Q: The target is Peptidase M23 from an unclassified Streptomyces.

Target sequence: MNRLMRHSVTALAAAAFAVGGLAGTAQAAPAAPSGGDPTLTDVYIWATGVNLRQHPTRNSNVLAVRSTYWLDAVCQKRGEYVHDPAVGGNSWWTAVQEFSGSDIAWVNNLYLRGGEKIAGVPDC

Starting binder: QRPVTAEEERIFLAIVDRRLAKKGNLSPEQIEEIREQMLRQFRKMKQHGASKADARIFLEANRDELGGLSPEDIDEMLEELRPII

The predicted pose of the binder on its target:
């Protein structure tokens, strides 16, 4: 489940804008995501109880827990090596846009479909 | 697979709304958030060719975060989703 990312669209709307029409920053083109592509890559959590964290390390806050769940990936980079005896090990982490306000979270690639480093997700 | 049509989204949201309305302990903010989350997952599952079995796995794995769906809720939702999956 996405968290309670409320329409951080509402947070975006709070950025004040043209009244009565399109959003007040109608002159602004959508910003390209990290990696230069305006469309984020879909990634999939194949496991249950997977922590989405503040940084690419288990020594950081858990922001959400997701199970068998599609996410929008921003980029991937090396972080803490995670070993899970049932699954294997991985030092790659993917930044996902799960929360409003441009907040991102990190998930270890071990729990994402697509192997050690996921094709189609740009490097950070 | 193909993008979800506006009609399919309305049908999906009606199914979700009926279940969320029966949960007496959810705030309006929680209902809206669950509703949006479920809609995003529905769109992606359709985009990626998800089956009815995949939909069941999602609902079962996330029952608690989706407002406490009972096994009966899940069975009913999956039956109602059949025309649009």
């Amino acid at each position: 489940m996405n968290r309670l990312m409320r329409h951080s669209v509402t947070a975006l709307a709070a950025a004040a804008f043209a009244v009565g029409g399109l959003a007040g920053t109608a002159q602004a083109a959508p910003a390209a995501p990290s990696g230069g592509d305006p469309t984020l890559t879909d990634v999939y959590i194949w496991a249950t109880g997977v922590n989405l964290r503040q940084h690419p390390t288990r020594n950081s806050n858990v922001l959400a827990v997701r199970s068998t769940y599609w996410l929008d990936a921003v980029c991937q980079k090396r972080g803490e090596y995670v070993h899970d005896p049932a699954v294997g090990g991985n030092s790659w982490w993917t930044a996902v846009q799960e929360f409003s306000g441009s907040d991102i979270a990190w998930v270890n690639n071990l729990y994402l479909r697509g192997g050690e480093k996921i094709a189609g997700v740009p490097d950070c | 697979q193909r993008p979800v049509t506006a009609e399919e989204e309305r049908i999906f949201l009606a199914i979700v709304d009926r279940r969320l309305a029966k949960k007496g302990n959810l705030s309006p903010e929680q209902i809206e958030e669950i509703r949006e989350q479920m809609l995003r997952q529905f769109r992606k599952m359709k985009q990626h060719g998800a089956s009815k079995a995949d939909a069941r796995i999602f609902l079962e794995a996330n029952r608690d975060e989706l407002g406490g769906l009972s096994p009966e809720d899940i069975d009913e939702m999956l039956e109602e989703l059949r025309p649009i999956i």

All structures and binding effects here are computed predictions, not experimental measurements.

What does the binder variant I34L/H48D do?

A: It gives a large predicted loss, so the starting design stays. Both positions are on helix 2, where 34 makes no lasting contact. H48 hydrogen-bonds to target D42 and rests against it and target W70. D48 keeps the W70 contact but pairs with target R113 in a shifted pose. An acid is probably a poor neighbor for acidic D42, though H48D is not tested alone.

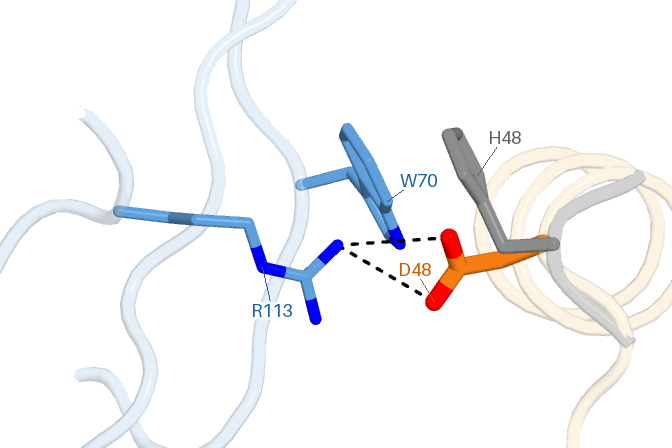
H48D is shown with target W70 and R113, with the old side chain gray, the new one orange and target residues blue. Throughout, dashed lines are the polar contacts of just the one model drawn; the description keeps to bonds found in a majority of the models.

Q: What about E36D/R40E?

A: It ranks lower than the start and is dropped. Neither original helix 2 residue has a steady partner. After the binder shifts, D36 grazes target F99, and E40 lies against target G35 and F99. These added contacts do not explain the loss.

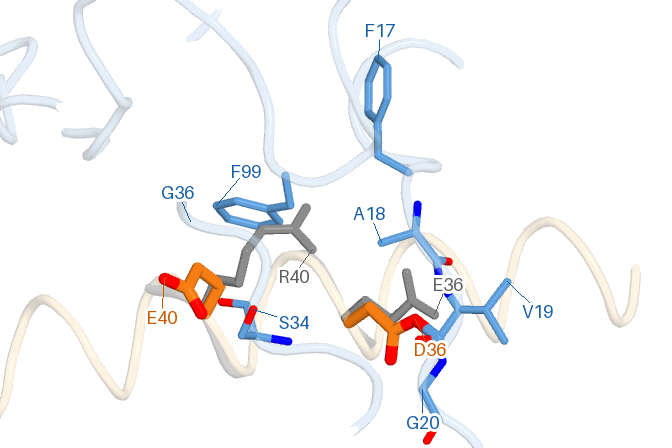
R40E and E36D are shown with target residues including S34, G36 and F99.

Q: How does Q37Y/N62L fare?

A: It is predicted to bind far worse than the start. Q37 on helix 2 hydrogen-bonds to target Y69, and N62 on helix 3 to the backbone of target S67. Leucine's side chain cannot make that bond, which may contribute, but the variant cannot be placed reliably enough to read its contacts.

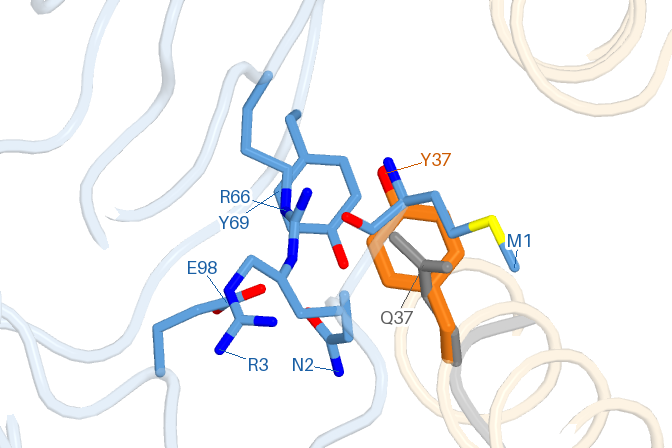
Q37Y is overlaid on the earlier pose, with target R66, Y69 and E98.

Q: And Q41F/I57A/E65L?

A: The modelled interface deteriorates sharply, leaving no dependable pose. In the start, Q41 on helix 2 lies against target Y69 and W70 and hydrogen-bonds to the W70 backbone. On helix 3, I57 contacts target T68, and E65 forms a salt bridge with target R66. The mutations remove two polar groups and shrink a nonpolar one, so no single cause stands out.

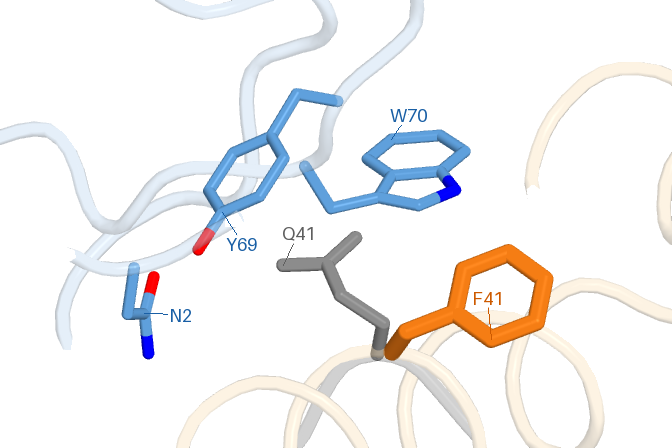
Q41F is overlaid on the earlier pose, with target Y69 and W70.

Q: What happens with R40P/A61V?

A: It ranks far lower than the start, and its placement is uncertain. R40 has no steady partner, and A61 on helix 3 only brushes target T48, S67 and T68, so lost contacts explain little. Proline lacks the backbone hydrogen needed for helical hydrogen bonding and may distort helix 2, though valine could also contribute.

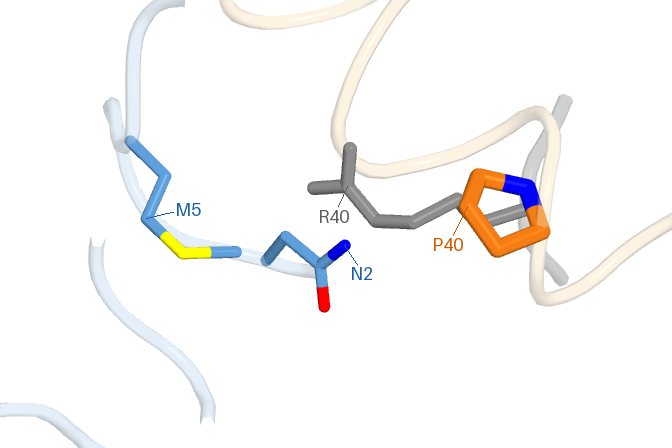
R40P is overlaid on the earlier pose, with target N2 and M5.

Q: What about E29W/E65Q?

A: This is a predicted gain, and it becomes the best design so far. Position 29 on helix 2 has no lasting contact before or after. Q65 trades the salt bridge with target R66 for a hydrogen bond and packing. As the binder shifts, its R40 gains a salt bridge with target E98, and its Q37 loses the bond to target Y69. Neither mutation can be credited alone.

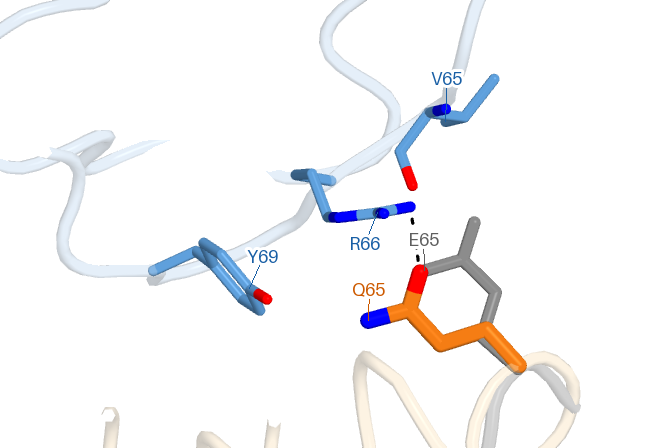
Binder E65Q is shown with target V65, R66 and Y69.

Q: On that background, what does E36L/Q37E do?

A: It is computed to be unfavorable. L36 loses a faint contact with target S100. Q37 only skims target R66, Y69 and E98, whereas E37 hydrogen-bonds to Y69 but brings its negative charge near E98. Repulsion may outweigh the new bond. In the shifted pose, binder Q47 also loses its hydrogen bond to target D42.

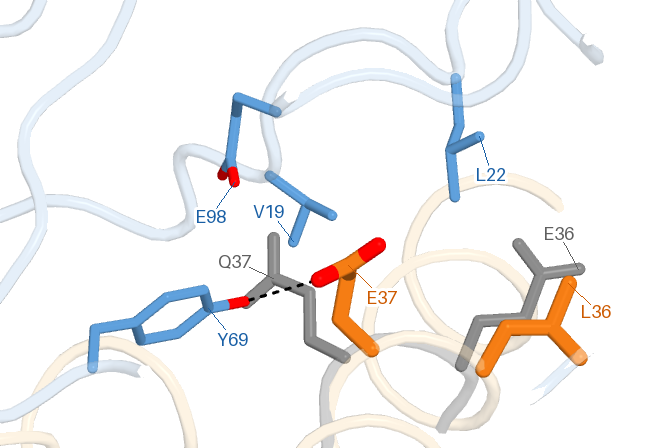
Q37E and E36L are shown with target residues including Y69 and E98.

Q: How does K44I/M45Y compare?

A: It brings a large predicted loss, with no trustworthy pose. K44 on helix 2 forms salt bridges with target D42 and D72 and lies along target W70, which binder M45 only grazes. Lysine suits this spot, offering a hydrocarbon stem to the ring and a positive tip to the acids. Losing that charge is a plausible cause, although the bulkier Y45 may matter too.

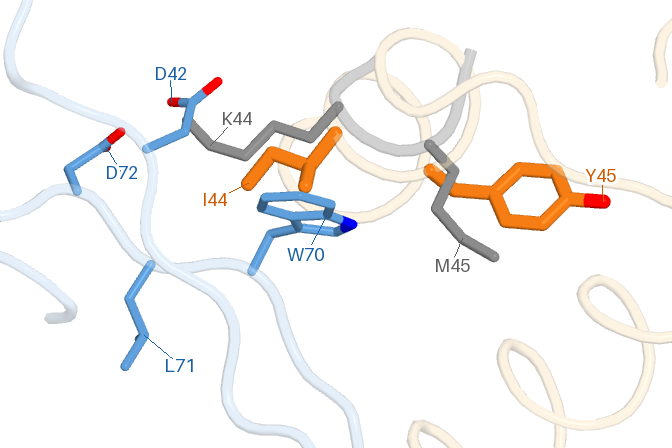
K44I and M45Y are overlaid on the earlier pose, with target D42, W70, L71 and D72.

Q: And M45L/I57R/Q65A?

A: It is predicted to bind far worse than the best design so far. L45 grazes target W70 as methionine does. R57 keeps little of isoleucine's contact with target T68, and A65 no longer reaches target R66. The binder moves, gaining contacts with target F99 but losing the bridge from its R40 to target E98. A long, charged arginine may fit T68 poorly, but its effect is not isolated.

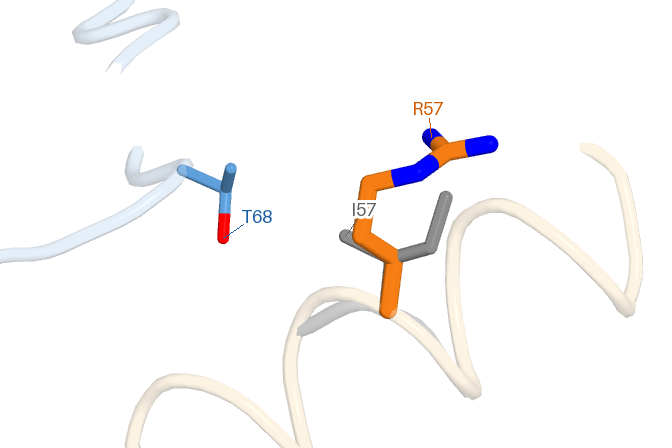
I57R is shown with target T68.

Q: What does Q41M/A61N do?

A: The modelled interface deteriorates greatly. N61 turns alanine's light touch into packing against target T48 and a hydrogen bond to target T68. In the shifted pose, M41 still lies against target Y69 and W70 but loses glutamine's bond to the W70 backbone. This suggests that packing alone is not enough at position 41.

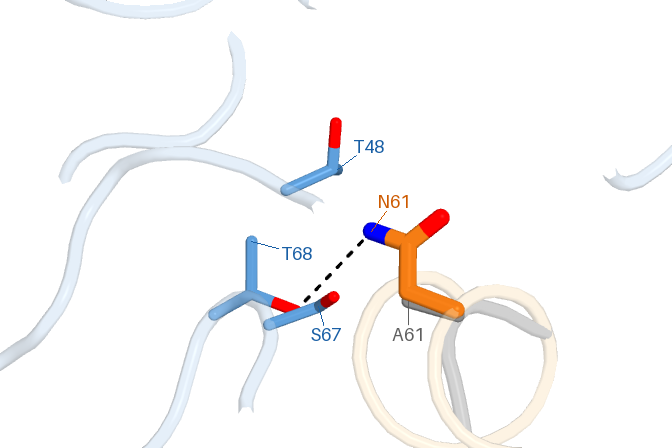
A61N is shown with target T48, S67 and T68.

Q: How about Q41V/I57K/F58L?

A: It ranks far lower, and no reliable arrangement emerges. Valine cannot make Q41's bond to the target W70 backbone, lysine puts a charge where I57 meets target T68, and leucine removes the helix 3 aromatic ring that rests on target Y69. Any of these could contribute.

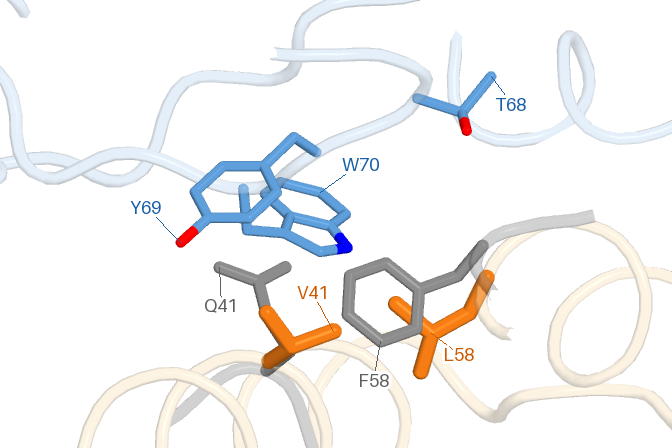
Q41V and F58L are overlaid on the earlier pose, with target T68, Y69 and W70.

Q: What comes of A61S/N62Q?

A: The pair is computed to be strongly unfavorable. S61 gains a hydrogen bond to target T68, but Q62 loses asparagine's packing and backbone bond at target S67. The binder shifts, taking its F58 off target Y69 and its Q65 off target R66. Glutamine carries the same amide one carbon farther out, so reach may be critical at 62.

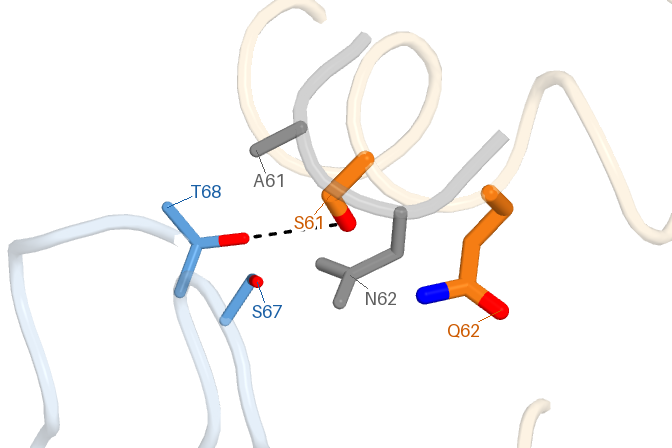
A61S and N62Q are shown with target S67 and T68.

Q: And Q37E/A61Y/Q65D?

A: That is a predicted loss. E37 hydrogen-bonds to target Y69 and contacts target F99, Y61 settles against target T48 and S67, and D65 replaces glutamine's contacts at target R66 with a salt bridge. However, the pose shifts, and binder R40 and Q47 lose their links to target E98 and D42. Those losses may outweigh the local gains.

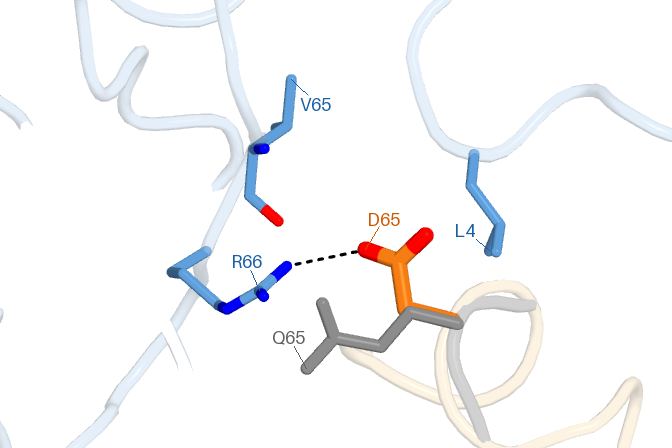
Binder Q65D is shown with target L4, V65 and R66.

Q: What about R40M/H48W/D54I?

A: It is predicted to bind far worse and cannot be positioned with confidence. Methionine cannot keep R40's salt bridge with target E98, and tryptophan may be too large for H48's place beside target D42 and W70. D54 on helix 3 only brushes target V9, so its contacts say little about its role.

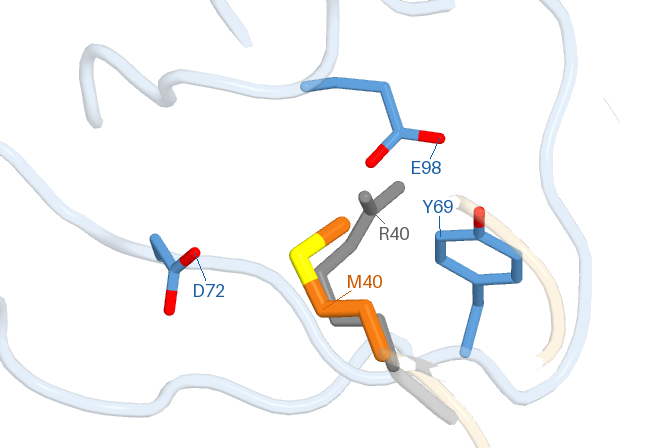
R40M is overlaid on the earlier pose, with target Y69, D72 and E98.

Q: How does Q47K/A61N fare?

A: The modelled interface improves, and both mutations join E29W/E65Q in the best design so far. The pose shifts, and K47 on helix 2 replaces a hydrogen bond to target D42 with a salt bridge. N61 again meets target T48 and bonds to target T68. Since A61N also appears in the poorly ranked Q41M/A61N, that loss probably reflects Q41M, though asparagine's own contribution remains unknown.

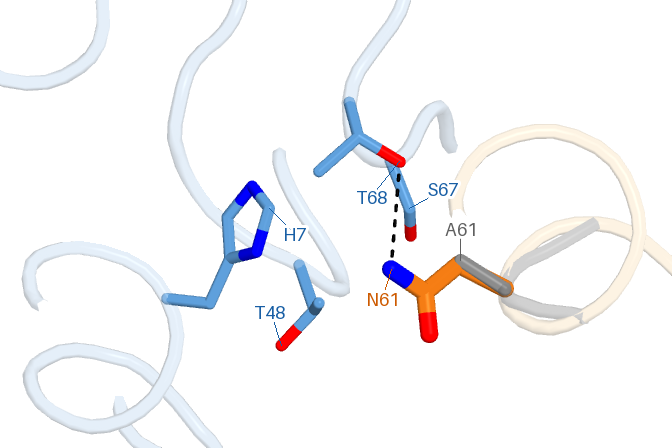
A61N is shown with target H7, T48, S67 and T68.

Q: From there, what does K47Y/N61T do?

A: It ranks lower and is dropped. T61 keeps the same kinds of contact with target T48 and T68. Y47 gives up the salt bridge with target D42 to rest on target S34, and binder R40 leaves target G35 as the pose shifts. The missing positive charge is the likelier explanation.

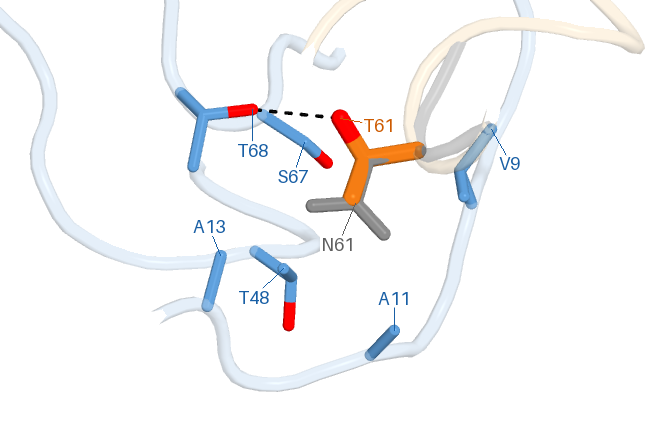
N61T is shown with target residues including T48, S67 and T68.

Q: And Q37M/M45W/Q65V?

A: It is predicted to bind better and becomes the best design so far. Like the residues they replace, M37 only skims target R66, Y69 and E98, and W45 only grazes target W70. Binder V65 loses the hydrogen bond to target R66, lightly touching it and target V65. The pose shifts, but the contacts do not explain the gain.

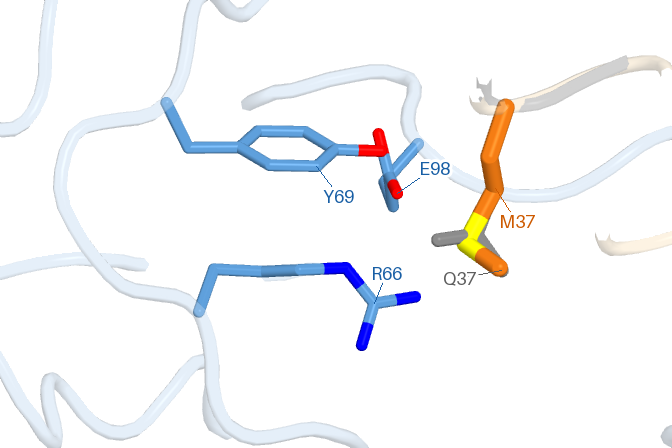
Q37M is shown with target R66, Y69 and E98.

Q: Which design is best overall?

A: The one carrying E29W/Q37M/M45W/Q47K/A61N/E65V. It ranks far higher than the start, and its interface is predicted with confidence.

Final binder: QRPVTAEEERIFLAIVDRRLAKKGNLSPWQIEEIREMMLRQFRKWKKHGASKADARIFLENNRDVLGGLSPEDIDEMLEELRPII

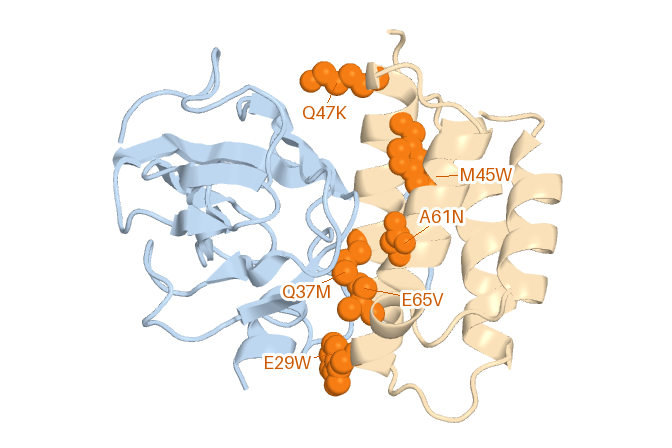
The final complex is shown with the target pale blue, the binder pale orange and side chains that differ from the start as orange spheres.

Q: What does this target want from a binder?

A: The predictions favor positive side chains on helix 2 facing the target's acids: K44 at target D42 and D72, K47 at D42, and R40 at target E98. They also favor keeping binder H48 against target D42 and W70, and glutamine at 41, which both packs against target Y69 and W70 and bonds to the backbone.

On helix 3, they favor nonpolar I57 against target T68, aromatic F58 against target Y69, and the short amide of N62 at the target S67 backbone. A small polar residue at 61 can bond to T68, while position 65 does not appear to need a polar link to target R66.

Variants rank lower when they place acids at binder positions 37, 40 or 48, remove the positive charges at 40, 44 or 47, put proline at 40, or replace Q41 or N62. Every variant combines mutations, so these preferences are inferences, but they suggest preserving backbone hydrogen bonds and complementary charges on helix 2 before adding new contacts.